Designing a nanobody against the perlecan SEA domain

The target is the SEA domain of mouse perlecan, the basement membrane-specific heparan sulfate proteoglycan core protein. The site spans strands and loops, where hydrophobic side chains sit among charged ones.

Target sequence: QMVYFRALVNFTRSIEYSPQLEDASAKEFREVSEAVVEKLEPEYRKIPGDQIVSVVFIKELDGWVFVELDVGSEGNADGSQIQEVLHTVVSSGSIGPYVTSPWGFKFRRLGT

Starting nanobody: EVQVVESGGGLVQPGGSLRLSCAASGFTFDEELGLIGWYRQAPGNQHERVAIIDPDGITYYPDSVKGRFTISRDNAKNTGYLQMNSLKSEDTAVYYCATFFLSDLGEFEKYWGQGTQVTVSS

Co-folded model of the target and the binder:
Amino acid sequence: QMVYFRALVNFTRSIEYSPQLEDASAKEFREVSEAVVEKLEPEYRKIPGDQIVSVVFIKELDGWVFVELDVGSEGNADGSQIQEVLHTVVSSGSIGPYVTSPWGFKFRRLGT
Amino acid sequence: EVQVVESGGGLVQPGGSLRLSCAASGFTFDEELGLIGWYRQAPGNQHERVAIIDPDGITYYPDSVKGRFTISRDNAKNTGYLQMNSLKSEDTAVYYCATFFLSDLGEFEKYWGQGTQVTVSS
């Protein structure tokens, strides 16, 4: 069955903030979501199970943009592999055209 | 409890310099000091962002102070600094420091200092 993990990722100031970023139906939100999925999907194919990535919320703190995302996994309930893939990508410093930083990284399993 | 204390304000002539300090204390071992920001407010105006720095040293400055103000931080002392050079009368304001913490659940908590007056006058 599907297990979900939620993460918070710091995109620094590399995304220009506008209120449309917080609107899941807006182009601005979709562009960030697509960049996240396109980067992570190949990396998650390298570990056991089937992982699905979705951006759930984008929030702003004084021009710094943080992205909340979920990783759903069927066949890999051990969050340590799920977390390590994501943390490695974030620590590499970029997702798509955006700069990322491991400062502020959070990762947790969601309840059933 | 988290405390934020500014210092370094005062009266200075146009063209002069001041260095503001912002010291944060009272947070628990589970709390991580994040952004440090300086803001100012002159009478009758809304707050203006002046400078912000994150733990990795990434900064922001509005055009009004870019090139004249420099923010820095000393992570070992949990202290931020704002070096203000080439001061103009338009820089007269109360300067506030704010610090931002990120909880284990990903929520932001912001703490403000009491403010320090900067007056640029001949």

Every verdict on binding here comes from computed assessments of predicted structures, with nothing measured. Numbering is sequential along each chain rather than by an antibody scheme, and residues are the binder's unless marked as the target's.

What happens with Ile58Ser and Phe100Leu? Ile58 in CDR2 rests against target Thr12 and Trp64, and Phe100 in CDR3 against target Leu61 and Asp62. The mutant comes out behind the start in the prediction. Serine only grazes target Trp64 and leucine keeps just target Leu61, so reduced packing is a plausible cause.

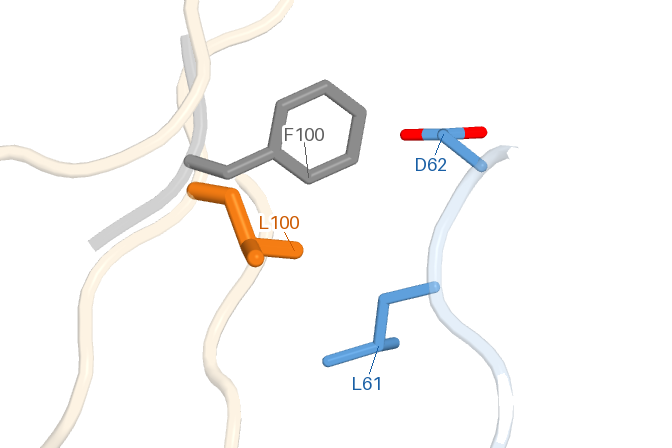
Phe100Leu beside target Leu61 and Asp62, with the old side chain gray, the new one orange and target residues blue. In every panel, a dashed line is a polar contact in that particular model; the discussion ignores those that don't recur across predictions.

How do Asp54Phe and Phe108Pro fare? Asp54 in CDR2 hydrogen-bonds to target Trp64 and touches target Trp103, while Phe108 in CDR3 covers target Lys59, Leu61 and Phe66. The prediction puts this pair far behind. The binder cannot be placed reliably, so no new contacts can explain why.

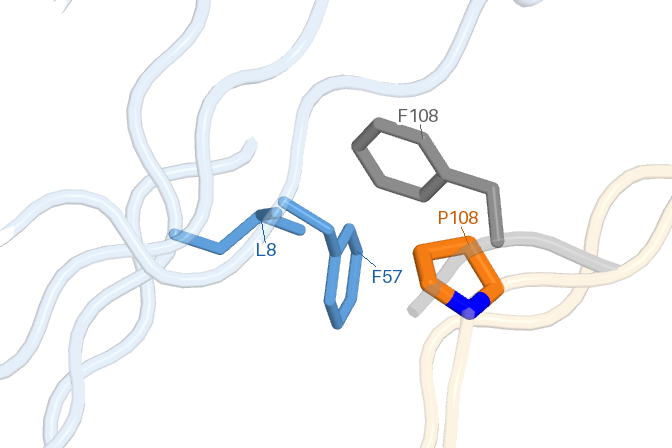
Phe108Pro near target Leu8 and Phe57, with the old binder laid onto the new pose.

What if Asp54Phe comes with Leu105His, at a CDR3 position that just brushes target Arg108? This mutant also lands far behind, its pose uncertain. Suspicion falls on the shared substitution, which replaces a small hydrogen-bonding group with a bulky ring, though it is not tested alone.

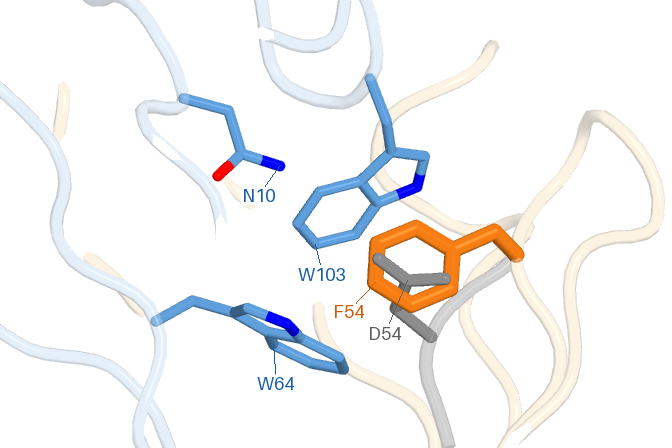
Asp54Phe with target Asn10, Trp64 and Trp103.

What about Leu102Ile and Asp104Ser in CDR3? Leu102 lies against target Leu8, Gly104 and Lys106, and Asp104 forms a salt bridge with that lysine. The pair comes out ahead in the prediction and becomes the best design so far. Isoleucine meets target Phe66, Trp103 and Lys106, while serine hardly reaches the lysine. Packing against the aromatic rings may outweigh the lost salt bridge.

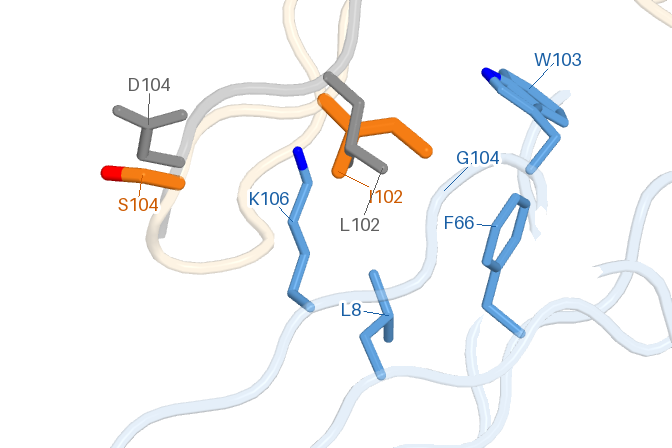
Leu102Ile and Asp104Ser among target Leu8, Phe66, Trp103, Gly104 and Lys106.

Where do Ile58Ser and Phe100Glu lead? They replace the isoleucine on target Thr12 and Trp64 and the ring on target Leu61 and Asp62. This mutant probably falls behind. Ser58 has no lasting contact, and Glu100 touches target Leu61 but brings a like charge near target Asp62, which loses its hydrogen bond with binder Tyr39. Either substitution could be responsible.

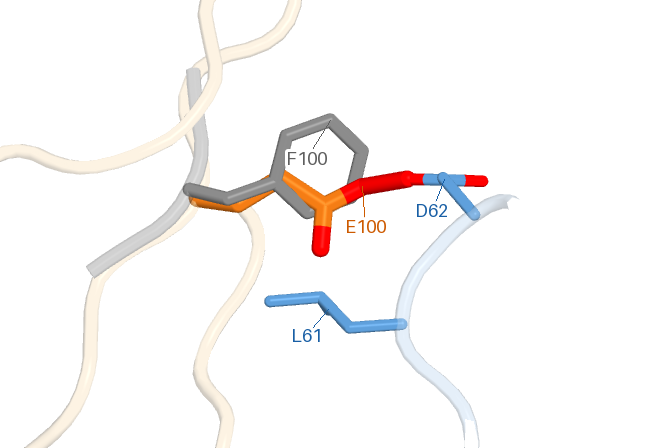
Phe100Glu beside target Leu61 and Asp62.

And if the same Phe100Glu is paired with Phe29Pro, at a CDR1 position with no stable target contact? The prediction places this mutant ahead, and both substitutions are kept. Pro29 stays off the target, and Glu100 still sits near target Asp62. Elsewhere, Glu32 gains a hydrogen bond to the target's Gly104 backbone, and Asp54 gains one to target Trp103. Proline may help indirectly by restricting the shape of CDR1.

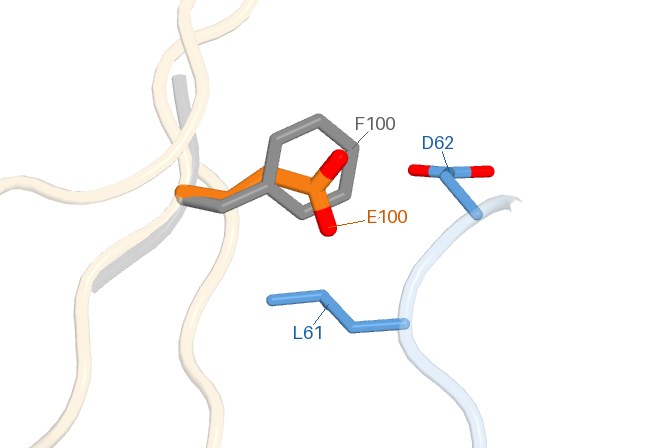
Phe100Glu in this mutant, with target Leu61 and Asp62.

What does Leu35Tyr do? This CDR1 leucine nestles among target Leu61, Trp64 and Trp103. The mutant trails far behind the best design so far, with no dependable pose. The space is probably too tight for a larger ring bearing a polar hydroxyl.

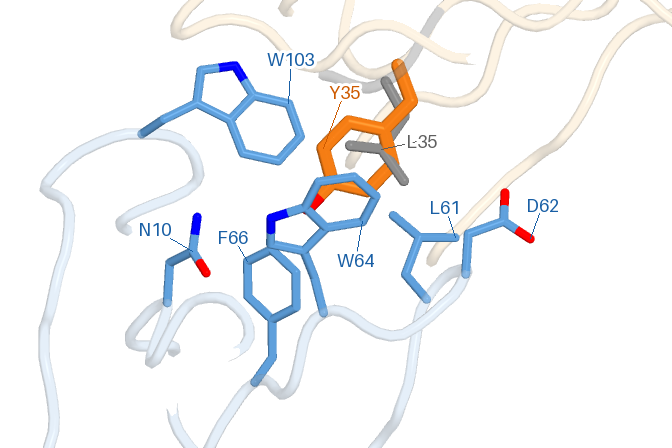
Leu35Tyr amid target Leu61, Trp64, Trp103 and their neighbors.

Does Thr59Ala matter? The CDR2 threonine only skims target Arg13 and Trp64. Alanine comes out ahead in the prediction and is carried forward. It makes no steady contact itself, but neighboring Tyr60 regains its packing on target Trp64. Other contacts disappear, including those of Ile58 with target Thr12 and Arg13, so the contacts do not clearly explain the gain.

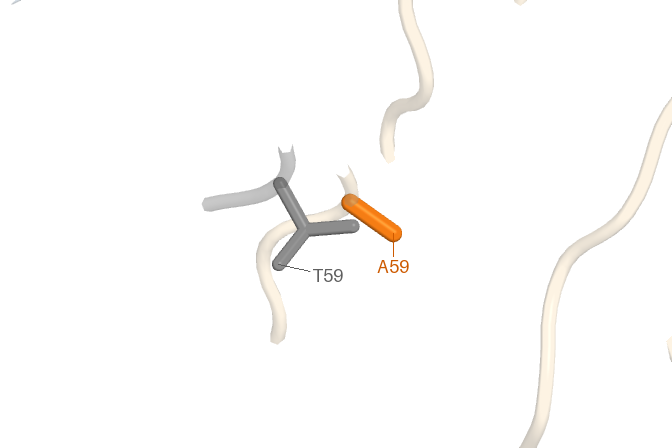
Thr59Ala, with no target residue close enough to be drawn.

How about Ile52Lys with Phe108Tyr? Ile52 in CDR2 leans on target Asp62 and Trp64, and Phe108 on target Lys59, Leu61 and Phe66. The mutant finishes far behind, and its pose shifts. Lysine forms a salt bridge with target Asp62 but approaches the target's positive Arg13, tyrosine retains only target Leu61, and Leu35 leaves target Leu61 and Trp64. Added polarity seems to disrupt the hydrophobic center.

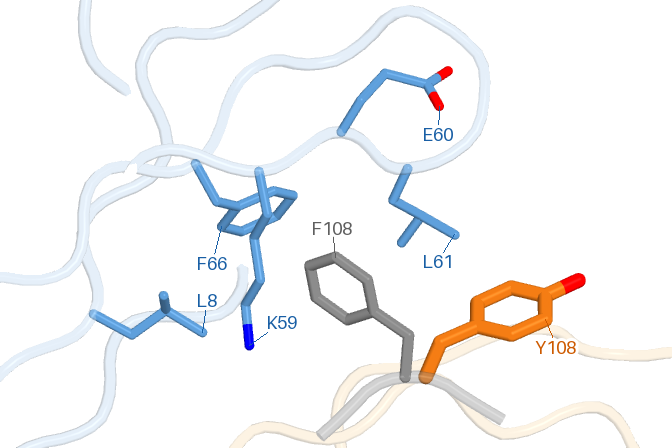
Phe108Tyr with target Leu8, Lys59, Glu60, Leu61 and Phe66.

What follows from Glu100Phe, which restores the original ring? The glutamate touches target Leu61, close to the like charge of target Asp62. The two versions come out about level in the prediction, so Glu100 stays. Target Asp62 regains contact with the ring and a hydrogen bond from binder Tyr39, but loses its salt bridge with binder Lys110. These changes may cancel, which suggests that Pro29 drove the earlier gain.

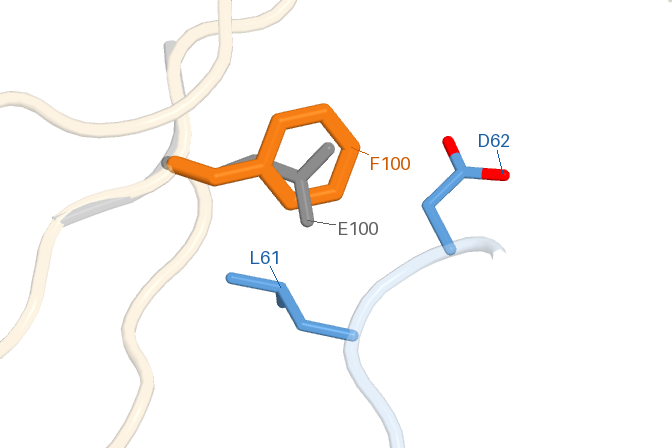
Glu100Phe beside target Leu61 and Asp62.

How does Leu35Phe fare, in place of the leucine touching target Leu61, Trp64 and Trp103? It comes out far behind. The ring misses target Trp103, while target Trp64 loses its packing with binder Ile52 and its hydrogen bond with binder Asp54. Since both aromatic replacements do badly, size or shape is a likelier problem than tyrosine's hydroxyl.

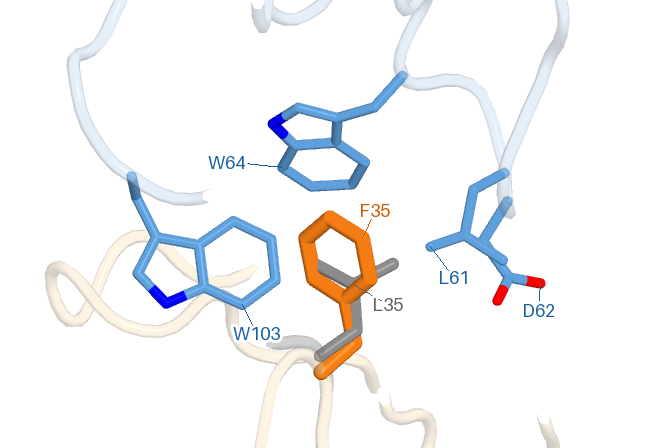
Leu35Phe with target Leu61, Asp62, Trp64 and Trp103.

What comes of Ile102Leu and Ser104Val? Ile102 now contacts target Trp103 and Lys106, and Ser104 grazes that lysine. The prediction leaves this mutant far behind. Leucine trades target Trp103 for target Gly104, and valine adds no contact. The hydrogen bonds from Glu32 to target Gly104 and from Asp54 to target Trp103 vanish, hinting at a poorer fit around that target loop.

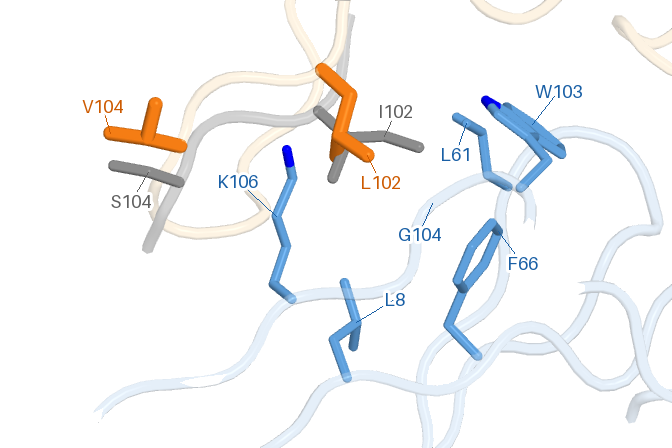
Ile102Leu and Ser104Val near target Trp103, Gly104, Lys106 and surrounding residues.

What is the effect of Glu32Leu with Leu105Glu? Glu32 in CDR1 bonds to the target's Gly104 backbone and pairs with target Lys106, while Leu105 rests on target Arg108. The mutant ends up far behind. Glu105 gains a salt bridge and a backbone hydrogen bond with that arginine, but Leu32 makes no stable contact, and Asp54 and Ile102 let go of target Trp103. The new charge pair apparently cannot make up for those losses.

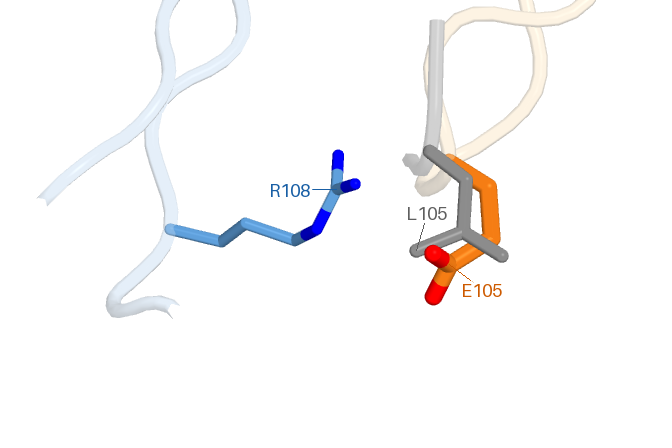
Leu105Glu beside target Arg108.

Where do Glu100Ile and Gly106Trp land? Glu100 touches target Leu61, and Gly106 in CDR3 makes a backbone hydrogen bond with target Lys59. Together they come out far behind in the prediction. Both contacts survive, and tryptophan spreads over a patch including target Leu8, Glu68, Lys106 and Arg108. Yet Glu32 loses its bonds to target Gly104 and Lys106, and Asp54 its bond to target Trp103. The large ring may gain surface by displacing more valuable interactions.

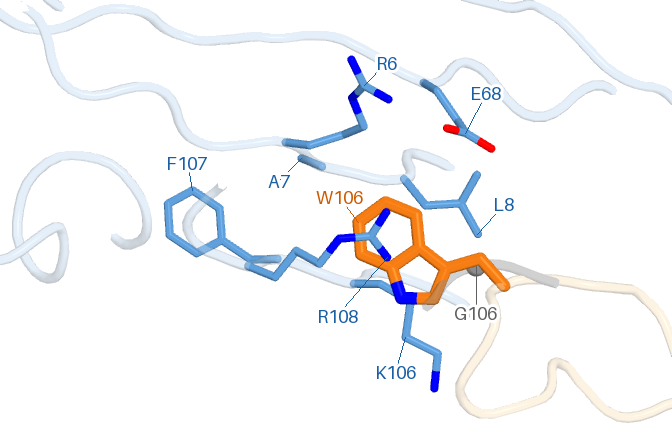
Gly106Trp against target Leu8, Glu68, Lys106, Arg108 and adjacent residues.

The best design overall carries Phe29Pro, Thr59Ala, Phe100Glu, Leu102Ile and Asp104Ser. It comes out far ahead of the start in the prediction, with a confidently modelled interface.

Final nanobody: EVQVVESGGGLVQPGGSLRLSCAASGFTPDEELGLIGWYRQAPGNQHERVAIIDPDGIAYYPDSVKGRFTISRDNAKNTGYLQMNSLKSEDTAVYYCATEFISSLGEFEKYWGQGTQVTVSS

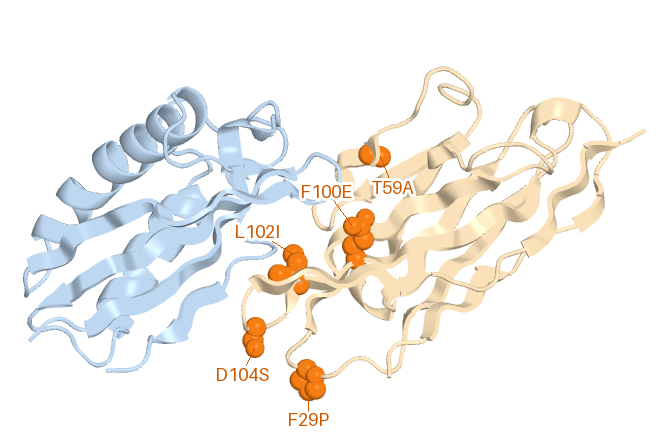
The final complex, with the target pale blue, the binder pale orange and side chains that differ from the start as orange spheres.

Against this target, the predictions favor a closely fitted hydrophobic center: leucine at binder position 35, isoleucine at 52 and 102, and phenylalanine at 108, together covering target Leu61, Trp64, Phe66 and Trp103. Around it they favor precise polar contacts, especially Asp54 bonding to both target tryptophans and Glu32 reaching target Gly104 and Lys106. Binder Arg49 and Lys110 supply positive partners for target Asp62.

Position 100 accepts glutamate or phenylalanine about equally, while Ala59 and probably Pro29 help without steady target contact. The predictions argue against aromatic rings at 35 and, less directly, against bulk at 54 or 106 and added polarity at 52 or 108. They also disfavor new contacts that come at the cost of the hydrogen bonds to the target's Trp103 and Gly104.